Designing an antibody against Myomesin-3

The target was a fibronectin type-III domain of human Myomesin-3: PPYDVRASEVRATSLVLQWEPPLYMGAGPVTGYHVSFQEEGSEQWKPVTPGPISGTHLRVSDLQPGKSYVFQVQAMNSAGLGQPSMPTDPVLLEDK

The starting antibody Fv, with its heavy (H:) and light (L:) chains each numbered sequentially, was: VH: EVQLVESGGGLVKPGGSLKLSCAASGFTFSDSWMSWVRQTPEKRLEWVAMIYEDGDSKYYPDSVKGRFTISRDNAKNTLYLQMSSLRSEDTAMYYCARFRQAQGLHYWGQGTLVTVSS VL: DIQMTQSPASQSASLGESVTITCLASQTVHQFVAWYQQKPGKSPQLLIYAANFLADGVPSRFSGSGSGTKFSFKISSLQAEDFVSYYCQQQFSRSWTFGGGTKLEIK

Backbone model:
């Protein structure tokens, strides 16, 4: 799975999420990543983007200020989605 | 609240050029991914271009790659589509669309018509 | 390019009925399918994303399902305003493609 998932550039409604590609990808090369989020206290994971992205960073927007979010990342290859990363610690949306 | 207003459409001859604009308001334009999508006279929807918030990451289908350039001016809250080497199959209503990151192409403008004809 | 084959091209139904529209992808797109509604003279409006999530503000009578290559979109308890056109779209590849559309007509 991807690792070292971390948030930076936290603003009132957005943040930058970064991660490292997986060390092992048994079924083949990584073709993309699926990013999901969960509001703190919720057990539901929701997609961040409508489809996979190809980089290892993403600006996540349209978040609610004053809320905390948890993120996870799954690598994708030709066989499908891999195991999710460890979730981040809760990230509070606040202006810098 | 979110408003997207396209302009710059019109009649143009094959081989010609045209630049479309999309004026945006009601959201933080500089944080948003933007896209152009067109609808042909046969009512088929075709994705045309996408640009990330930084203005540097741009993506196109093969049908327009090399002929169309998407760009943005974050200071003016405006998205652009420069079209060149236009063909009759480029005739369509061109929509400006904004990503809402969890939900993709959530907001669309009203469209501007491009007709490519002799 | 990944082709999205949408069926039927048109469908008749009565108020209060349920209808299902199908899209078949030419290769797996996993769950990355969206569904749009388009009223005459208007731009498309997003209804469903990631196969089965409702977009904000969309009534619960709309639903989506599927994964891989076969996707379904269902409208329960049809209202008068629902007799318009619908499109699927795959968002898995960088070359996004739409289905051919389905026009829903009142019987």
């Amino acid at each position: 799975p991807p690792y070292d998932v971390r948030a930076s550039e936290v603003r009132a409604t957005s943040l930058v999420l970064q991660w490292e590609p997986p060390l092992y990808m048994g079924a083949g090369p990584v073709t993309g990543y699926h990013v999901s989020f969960q509001e703190e206290g919720s057990e539901q994971w929701k997609p961040v983007t409508p489809g996979p992205i190809s980089g290892t960073h993403l600006r996540v927007s349209d978040l609610q200020p004053g809320k905390s979010y948890v993120f996870q990342v799954q690598a994708m290859n030709s066989a499908g989605l891999g195991q999710p990363s460890m979730p981040t610690d809760p990230v509070l949306l606040e202006d810098k | 609240e979110v408003q997207l207003v396209e302009s710059g459409g019109g009649l143009v001859k094959p081989g010609g050029s045209l630049k479309l604009s999309c004026a945006a308001s009601g959201f933080t334009f500089s944080d948003s991914w933007m896209s152009w999508v067109r609808q042909t006279p046969e009512k088929r929807l075709e994705w045309v271009a996408m640009i990330y918030e930084d203005g540097d990451s741009k993506y196109y289908p093969d049908s327009v790659k090399g002929r169309f350039t998407i760009s943005r001016d974050n200071a003016k809250n405006t998205l652009y589509l420069q079209m060149s080497s236009l063909r009759s199959e480029d005739t369509a209503m061109y929509y400006c669309a904004r990503f809402r990151q969890a939900q993709g192409l959530h907001y669309w403008g009203q469209g501007t018509l491009v007709t490519v004809s002799s | 390019d990944i082709q999205m084959t949408q069926s039927p091209a048109s469908q008749s139904a009565s108020l209060g009925e349920s209808v299902t529209i199908t899209c078949l992808a030419s290769q797996t797109v996993h769950q990355f399918v969206a569904w749009y509604q388009q009223k005459p003279g208007k731009s498309p409006q997003l209804l469903i994303y990631a196969a089965n999530f409702l977009a904000d503000g969309v009534p619960s009578r709309f639903s989506g399902s599927g994964s891989g290559t076969k996707f379904s979109f269902k409208i329960s308890s049809l209202q008068a305003e629902d007799f318009v056109s619908y499109y699927c779209q795959q968002q898995f590849s960088r070359s996004w493609t739409f289905g051919g559309g389905t026009k829903l007509e009142i019987k």

Every structure and effect described here was computed by a prediction model, not measured.

Computationally, the first candidate, carrying L:Phe32→Tyr in CDR-L1, bound comparably to the starting design. The phenylalanine had rested against the target's His34, Gly51, Pro52 and Met76. With tyrosine the binder shifted, and the ring lay against the target's Pro47 instead. Contacts were both made and broken elsewhere, apparently balancing out, and the starting sequence remained the working design.

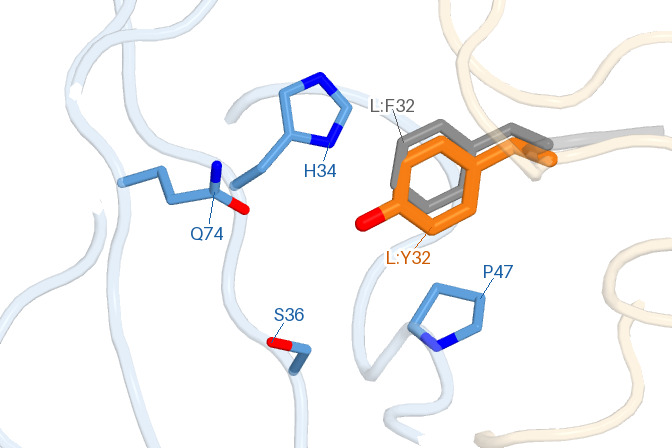
L:Phe32→Tyr near the target's His34, Ser36, Pro47 and Gln74, with the old binder laid onto the new pose, the old side chain gray, the new one orange and target residues blue. The close-ups each come from a single predicted structure, whose polar contacts are dashed; the text goes by what most predictions agree on, which may be fewer bonds.

When introduced into this binder, H:Tyr52→Phe/L:Tyr49→Phe had essentially no predicted effect on binding. In CDR-H2, H:Phe52 settled against the target's Ile53, which the tyrosine had only grazed. In the light-chain framework, L:Phe49 kept the tyrosine's contact with Pro47. Both partners are nonpolar, so the hydroxyl groups may have contributed little. Neither mutation was kept.

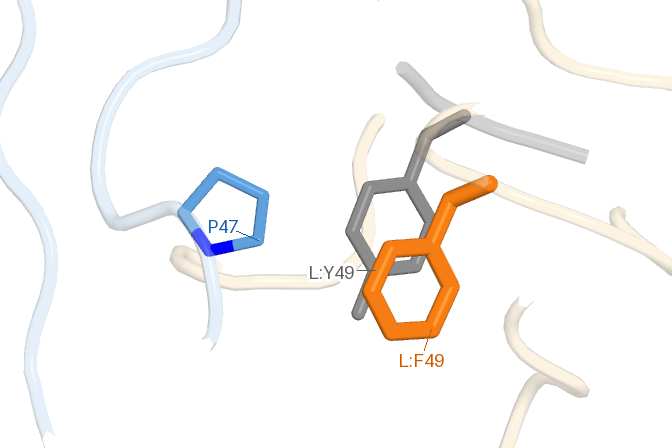
L:Tyr49→Phe beside the target's Pro47.

H:Ala102→Gly/L:His30→Trp strengthened predicted binding, and this candidate became the working design. In CDR-L1, the histidine had scarcely reached the target's Gly80, whereas tryptophan spread across Met76, Ala79 and Gly80. A broad ring suits such a patch, where small residues let it lie close to the backbone. In CDR-H3, glycine preserved the alanine's backbone hydrogen bond with Val48, and elsewhere H:Asp31 gained a hydrogen bond to Ser14. The tryptophan is the more visible explanation, but the two mutations were not tested separately.

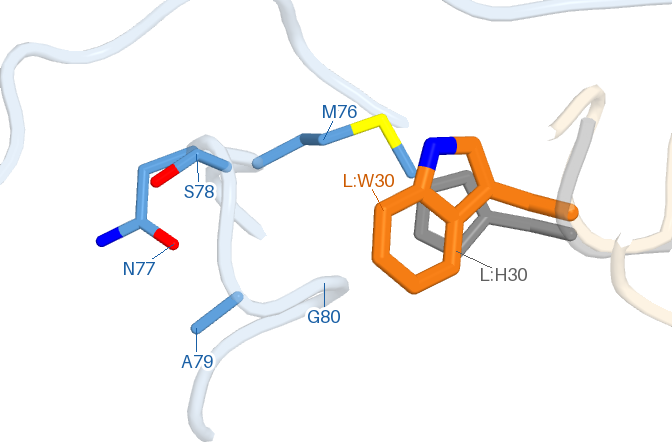
L:His30→Trp with the target's Met76, Asn77, Ser78, Ala79 and Gly80.

In the calculations, the candidate carrying L:Phe32→Val bound far less favorably than the working design and was dropped. The model could not place it reliably, so its contacts are unknown. Valine is hydrophobic but short and branched, and it probably could not span the target's His34, Gly51, Pro52 and Met76 as the ring had.

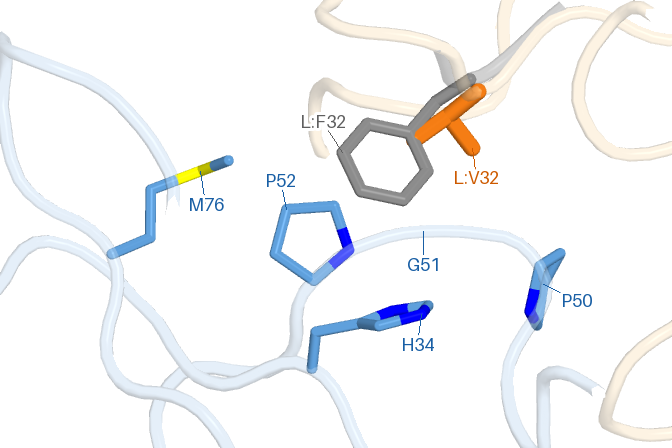
L:Phe32→Val laid onto the earlier design's pose, with the target's His34, Pro50, Gly51, Pro52 and Met76.

Introducing H:Arg98→His/H:Gln101→Arg into CDR-H3 severely impaired predicted binding, again leaving no trustworthy pose. H:Arg98 had formed a salt bridge with the target's Asp62, which a shorter, mostly neutral histidine would struggle to replace. H:Gln101 had hydrogen-bonded to the backbone of Arg59 and lain along Val60 and Ser61, so an arginine there might have brought like charges together. Either mutation could have been responsible, and both were discarded.

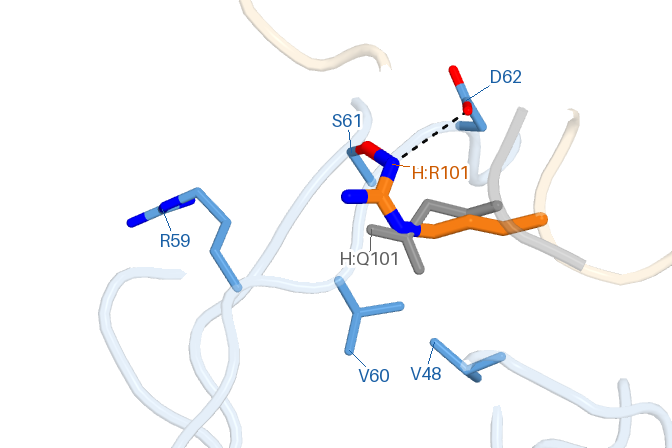
H:Gln101→Arg with the target's Val48, Arg59, Val60, Ser61 and Asp62.

H:Gly102→Ile/L:Phe53→Lys weakened modelled binding and was not carried forward. Isoleucine kept the backbone hydrogen bond with the target's Val48 and added contact with Phe37, but neighboring H:Gln101 lost its backbone hydrogen bond to Asp62. In CDR-L2, lysine gave up the phenylalanine's contact with Pro47 and only brushed Gln44. The cost could have come from extra bulk in CDR-H3, from losing a ring that suited proline, or from both.

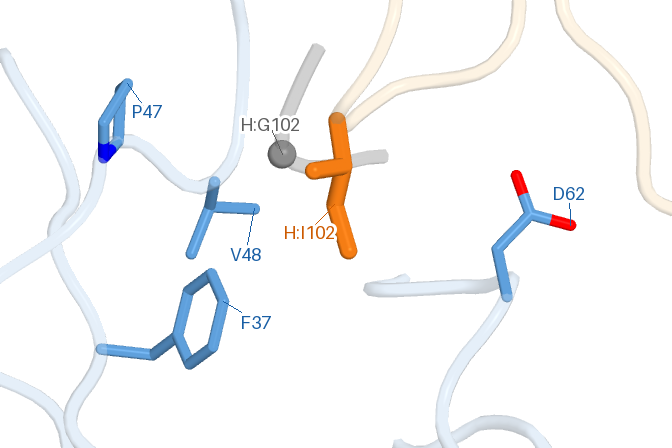
H:Gly102→Ile with the target's Phe37, Pro47, Val48 and Asp62.

Computationally, the next candidate, with L:Phe32→Tyr, bound more favorably than the working design and replaced it. This time the ring stayed against the target's His34, Gly51, Pro52 and Met76, and the tyrosine added a hydrogen bond to His34. The same mutation had been neutral in the starting design, where the pose moved. Plausibly the mutations adopted since then, perhaps the nearby L:Trp30, held the loop where the hydroxyl could be useful.

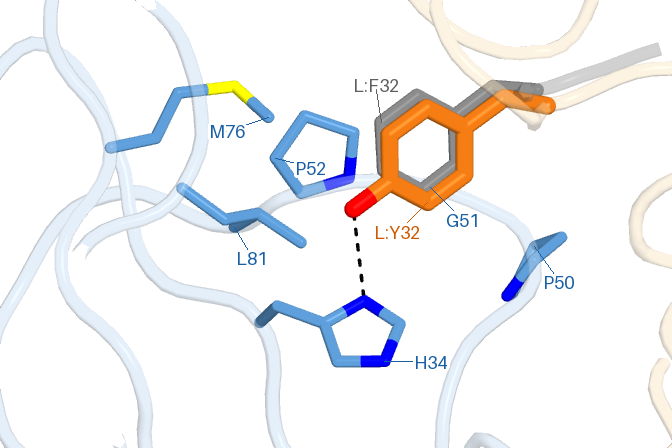
L:Phe32→Tyr with the target's His34, Pro50, Gly51, Pro52, Met76 and Leu81.

Added to this binder, H:Glu53→Asp/H:Gly102→Ala impaired predicted binding, and both were set aside. In CDR-H2, glutamate had lain against the target's Arg59, which the shorter aspartate hardly reached. Alanine retained the backbone bond with Val48 and touched Phe37, much as isoleucine had. Across the interface, L:Trp30 slipped from Met76 and Ala79 toward Leu81, suggesting that even small heavy-chain changes could unsettle the light chain's fit.

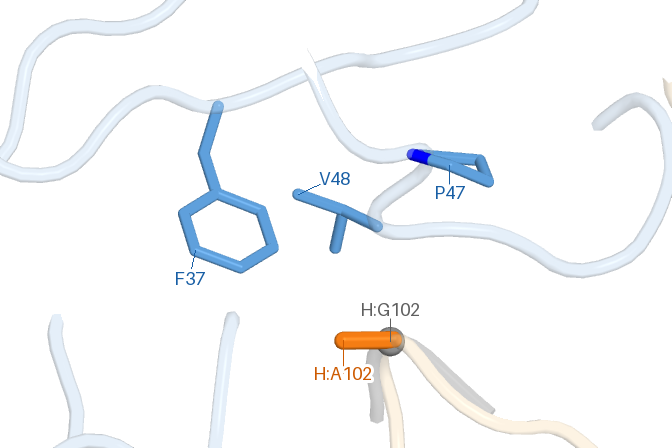
H:Gly102→Ala with the target's Phe37, Pro47 and Val48.

H:Glu53→Met weakened predicted binding and was rejected. Methionine still touched the target's Arg59, but the pose shifted, H:Gly102 lost its hydrogen bond with Val48, and L:Trp30 left Met76 and Ala79. Together with the aspartate candidate, this suggested that the position benefits from both reach and a negative charge beside the arginine, although the glutamate had shown no salt bridge.

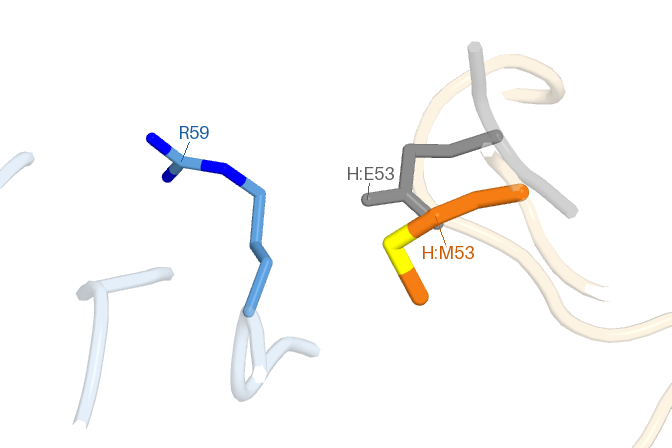
H:Glu53→Met beside the target's Arg59.

In the model, the candidate carrying L:Gln91→Tyr in CDR-L3 bound less favorably than the working design, which stayed in place. Tyrosine contacted the target's Pro50 as glutamine had, and the heavy chain gained contacts with Pro50 and Ile53. However, the bond from H:Gly102 to Val48 disappeared, as did the contacts of L:Trp30 with Met76 and Ala79. A wide, rigid ring may have been hard to accommodate here without disturbing them.

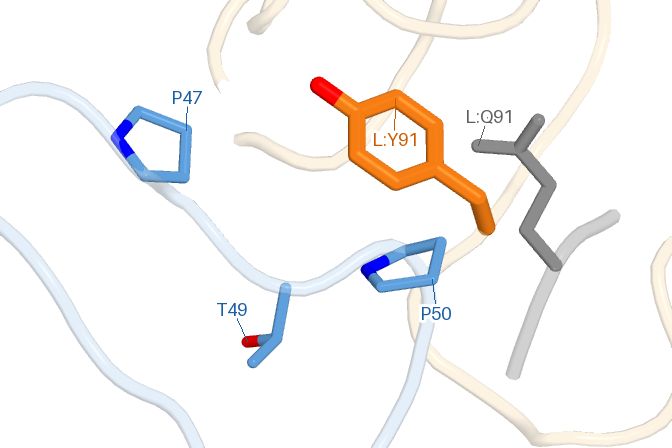
L:Gln91→Tyr with the target's Pro47, Thr49 and Pro50.

When introduced together, H:Asp31→Trp/L:Tyr32→Phe impaired computed binding and were not kept. In CDR-H1, tryptophan lay against the target's Ser14, Arg59 and Ser61, which aspartate had touched only lightly, but it removed a negative charge near Arg11 and Arg59. L:Phe32 lost the hydrogen bond to His34 and moved to Pro47, while L:Trp30 came off its patch. Undoing the helpful tyrosine could alone explain the decline, so the effect of H:Trp31 remained unclear.

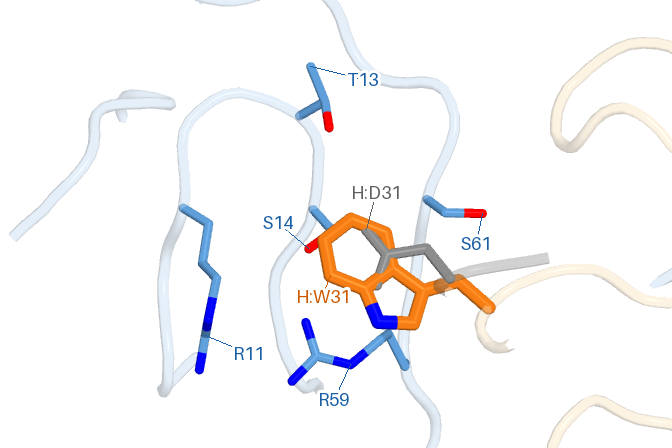
H:Asp31→Trp with the target's Arg11, Thr13, Ser14, Arg59 and Ser61.

L:Gln91→Arg strengthened predicted binding and joined the working design. Arginine contacted the target's Pro50, like glutamine and tyrosine before it, and formed no salt bridge, so its own contacts did not explain the gain. In CDR-H3, H:Gln101 acquired a hydrogen bond to the backbone of Asp62 and H:Gly102 a backbone bond with Pro47, while some heavy-chain packing was lost. A slender, flexible side chain may have let that loop settle in a way the tyrosine ring did not.

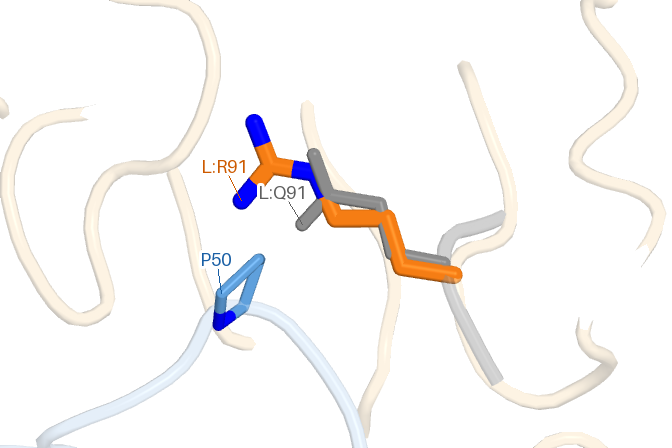
L:Gln91→Arg beside the target's Pro50.

Computationally, the candidate with H:Ser32→His/L:Phe92→Tyr bound more favorably than the working design, and both mutations were adopted. In CDR-H1, serine had made no consistent contact, whereas the longer histidine hydrogen-bonded to the target's Ser61. In CDR-L3, tyrosine preserved the phenylalanine's contacts with Pro52 and Met76. H:Arg100 also gained a salt bridge with Asp62, and H:Trp33 regained contact with Leu58. The new polar interactions offer a likely reason, though neither mutation can be credited alone.

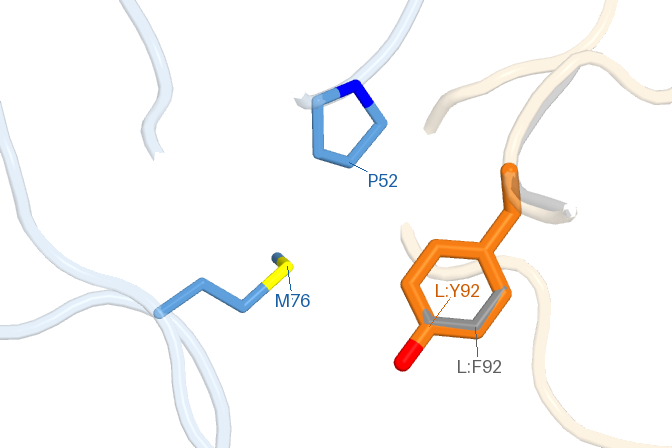
L:Phe92→Tyr with the target's Pro52 and Met76.

Placed in this binder, H:Trp33→Leu/H:Gln101→Trp greatly impaired predicted binding and was abandoned. In CDR-H1, leucine lost the tryptophan's hold on the target's Thr49 and Leu58. H:Trp101 touched a wide surface, including Phe37, Val48, Val60, Leu63 and Tyr69, but lacked the glutamine's hydrogen bonds to the backbone of Ser61 and Asp62, bonding to Asp62 only through its own backbone. The H:Arg100 salt bridge also vanished. The added hydrophobic contact evidently did not make up for the combined losses.

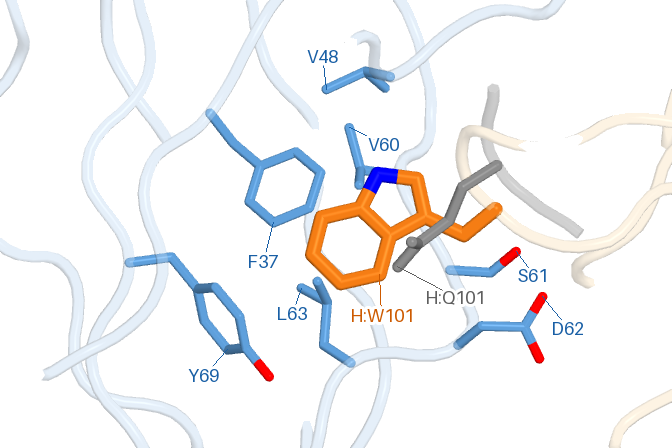
H:Gln101→Trp with the target's Phe37, Val48, Val60, Ser61, Asp62, Leu63 and Tyr69.

L:Tyr32→Ser sharply weakened modelled binding, so tyrosine stayed. Serine only grazed the target's Pro50, giving up the hydrogen bond to His34 and all the ring's packing. The heavy chain's contacts changed too, with H:Asp31 losing Ser14 and H:Gln101 losing Phe37. A hydroxyl was apparently of little use here without a ring to fill the space and carry it to His34.

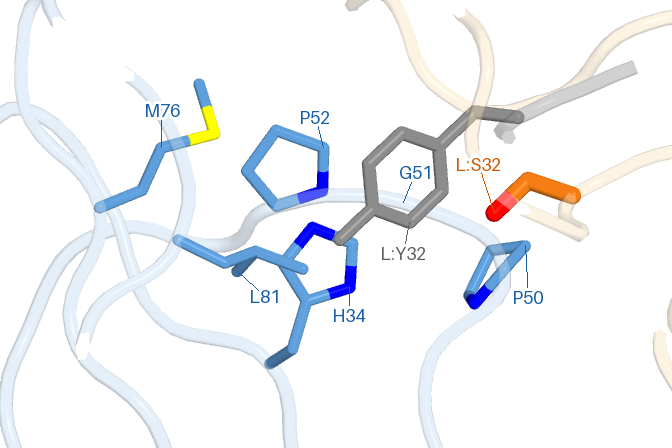
L:Tyr32→Ser with the target's His34, Pro50, Gly51, Pro52, Met76 and Leu81.

By prediction, the candidate carrying H:Ser30→His/L:Tyr32→Lys bound much less favorably than the working design and was discarded. Neither residue at H:30, in CDR-H1, engaged the target consistently. Lysine reached the target's His34 but made no hydrogen bond to it and left Gly51, Pro52 and Met76 uncovered. Given the valine and serine results, the missing ring was the likelier cause, since a narrow, charged chain is a poor substitute on this largely nonpolar surface.

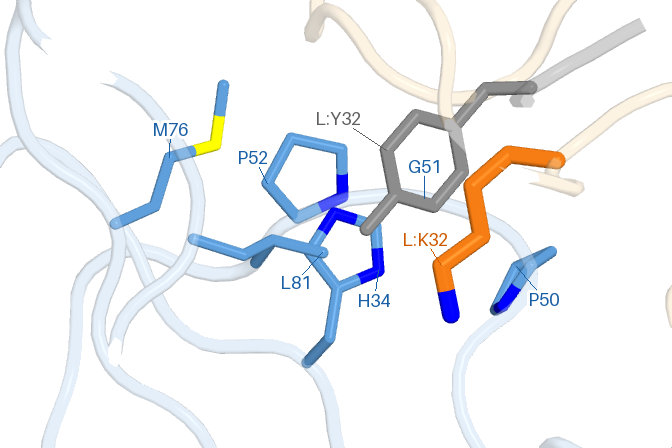
L:Tyr32→Lys with the target's His34, Pro50, Gly51, Pro52, Met76 and Leu81.

Introducing L:Trp30→His/L:Tyr32→Phe greatly impaired predicted binding, and the working design was retained. Both positions had returned to their starting residues. Histidine left the target's Met76, Ala79 and Gly80 and just skimmed Leu81, while phenylalanine lay against His34 and Leu81 without a hydrogen bond. Salt bridges from H:Asp31 to Arg11 and H:Arg100 to Asp62 were lost as well, though H:Asp31 found one with Arg59. The two CDR-L1 residues appeared to help position the whole binder.

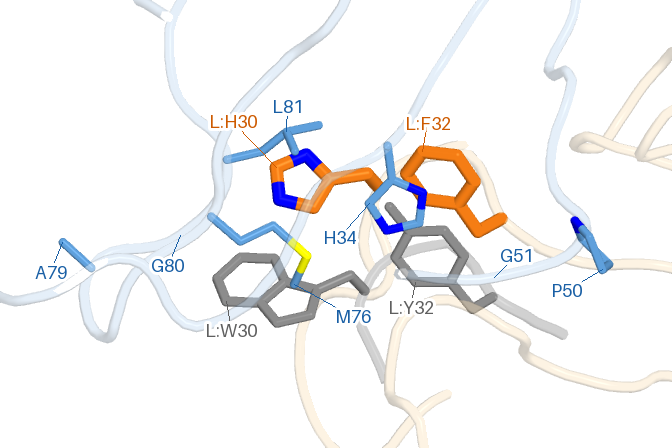
L:Trp30→His/L:Tyr32→Phe with the target's His34, Pro50, Gly51, Met76, Ala79, Gly80 and Leu81.

L:Tyr49→Asp weakened predicted binding severely and was not kept. The framework tyrosine had rested on the target's Pro47, whereas aspartate made no lasting contact, even with Lys46 nearby. H:Trp33 also lost Thr49, and H:Arg100 its salt bridge with Asp62. Since phenylalanine had been tolerated here in an earlier pair of mutations, the ring against proline was probably what mattered.

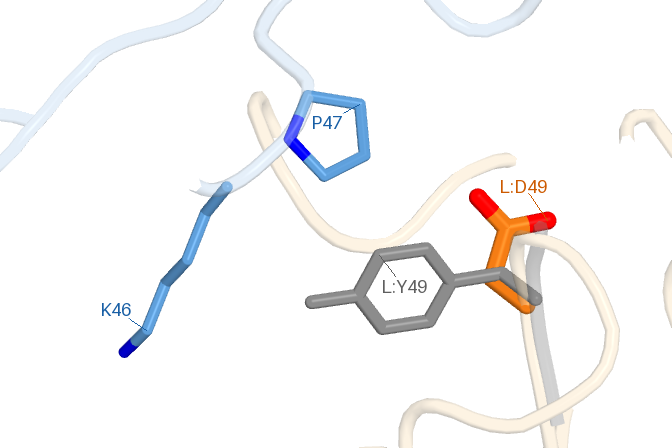
L:Tyr49→Asp with the target's Lys46 and Pro47.

The best design overall was the candidate that added H:Ser32→His/L:Phe92→Tyr, and it also carried H:Ala102→Gly/L:His30→Trp/L:Phe32→Tyr/L:Gln91→Arg. It had a confidently modelled interface and was predicted to bind far better than the starting design.

Its sequence was: VH: EVQLVESGGGLVKPGGSLKLSCAASGFTFSDHWMSWVRQTPEKRLEWVAMIYEDGDSKYYPDSVKGRFTISRDNAKNTLYLQMSSLRSEDTAMYYCARFRQGQGLHYWGQGTLVTVSS VL: DIQMTQSPASQSASLGESVTITCLASQTVWQYVAWYQQKPGKSPQLLIYAANFLADGVPSRFSGSGSGTKFSFKISSLQAEDFVSYYCQQRYSRSWTFGGGTKLEIK

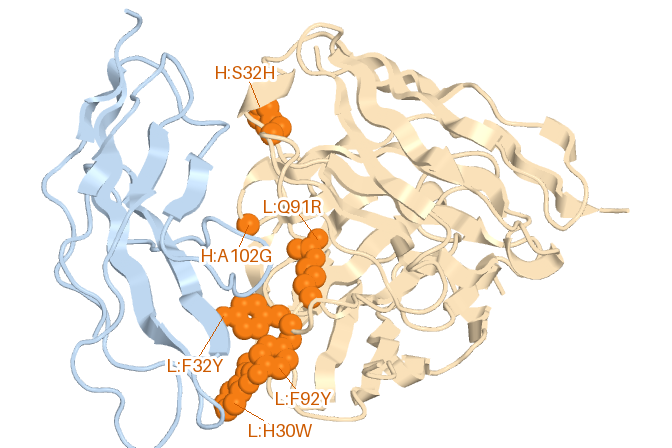
The whole final complex, with the target pale blue, the binder pale orange and the side chains that differ from the start as orange spheres.

Against this target, the predictions favored aromatic light-chain residues over the prolines, glycines and methionine of the binding surface. The clearest case was L:32, where tyrosine covered the target's Gly51, Pro52 and Met76 and hydrogen-bonded to His34. Around it, the favored design placed tryptophan at L:30 over Met76, Ala79 and Gly80, and rings at L:49 against Pro47 and at L:92 against Pro52 and Met76. L:91, beside Pro50, was the exception, where flexible arginine was preferred to a ring.

On the heavy chain, the predictions favored largely polar partners: H:Asp31 and H:Glu53 near the target's Arg11 and Arg59, H:Arg98 and H:Arg100 at Asp62, and H:His32 and H:Gln101 for hydrogen bonds along Ser61 and Asp62. Glycine at H:102 bonded backbone to backbone with Pro47 and Val48, while H:Trp33 covered Thr49 and Leu58 and H:Phe99 met Pro50. Most of these heavy-chain preferences are less certain, because the positions changed only in pairs or not at all.

The predictions argued against small or charged replacements for the rings at L:32 and L:49, against shortening or neutralizing H:Glu53 and, more tentatively, against added bulk at H:101 and H:102. Extra contact in one spot tended not to pay when it came at the expense of the backbone hydrogen bonds of CDR-H3 or the aromatic fit of CDR-L1.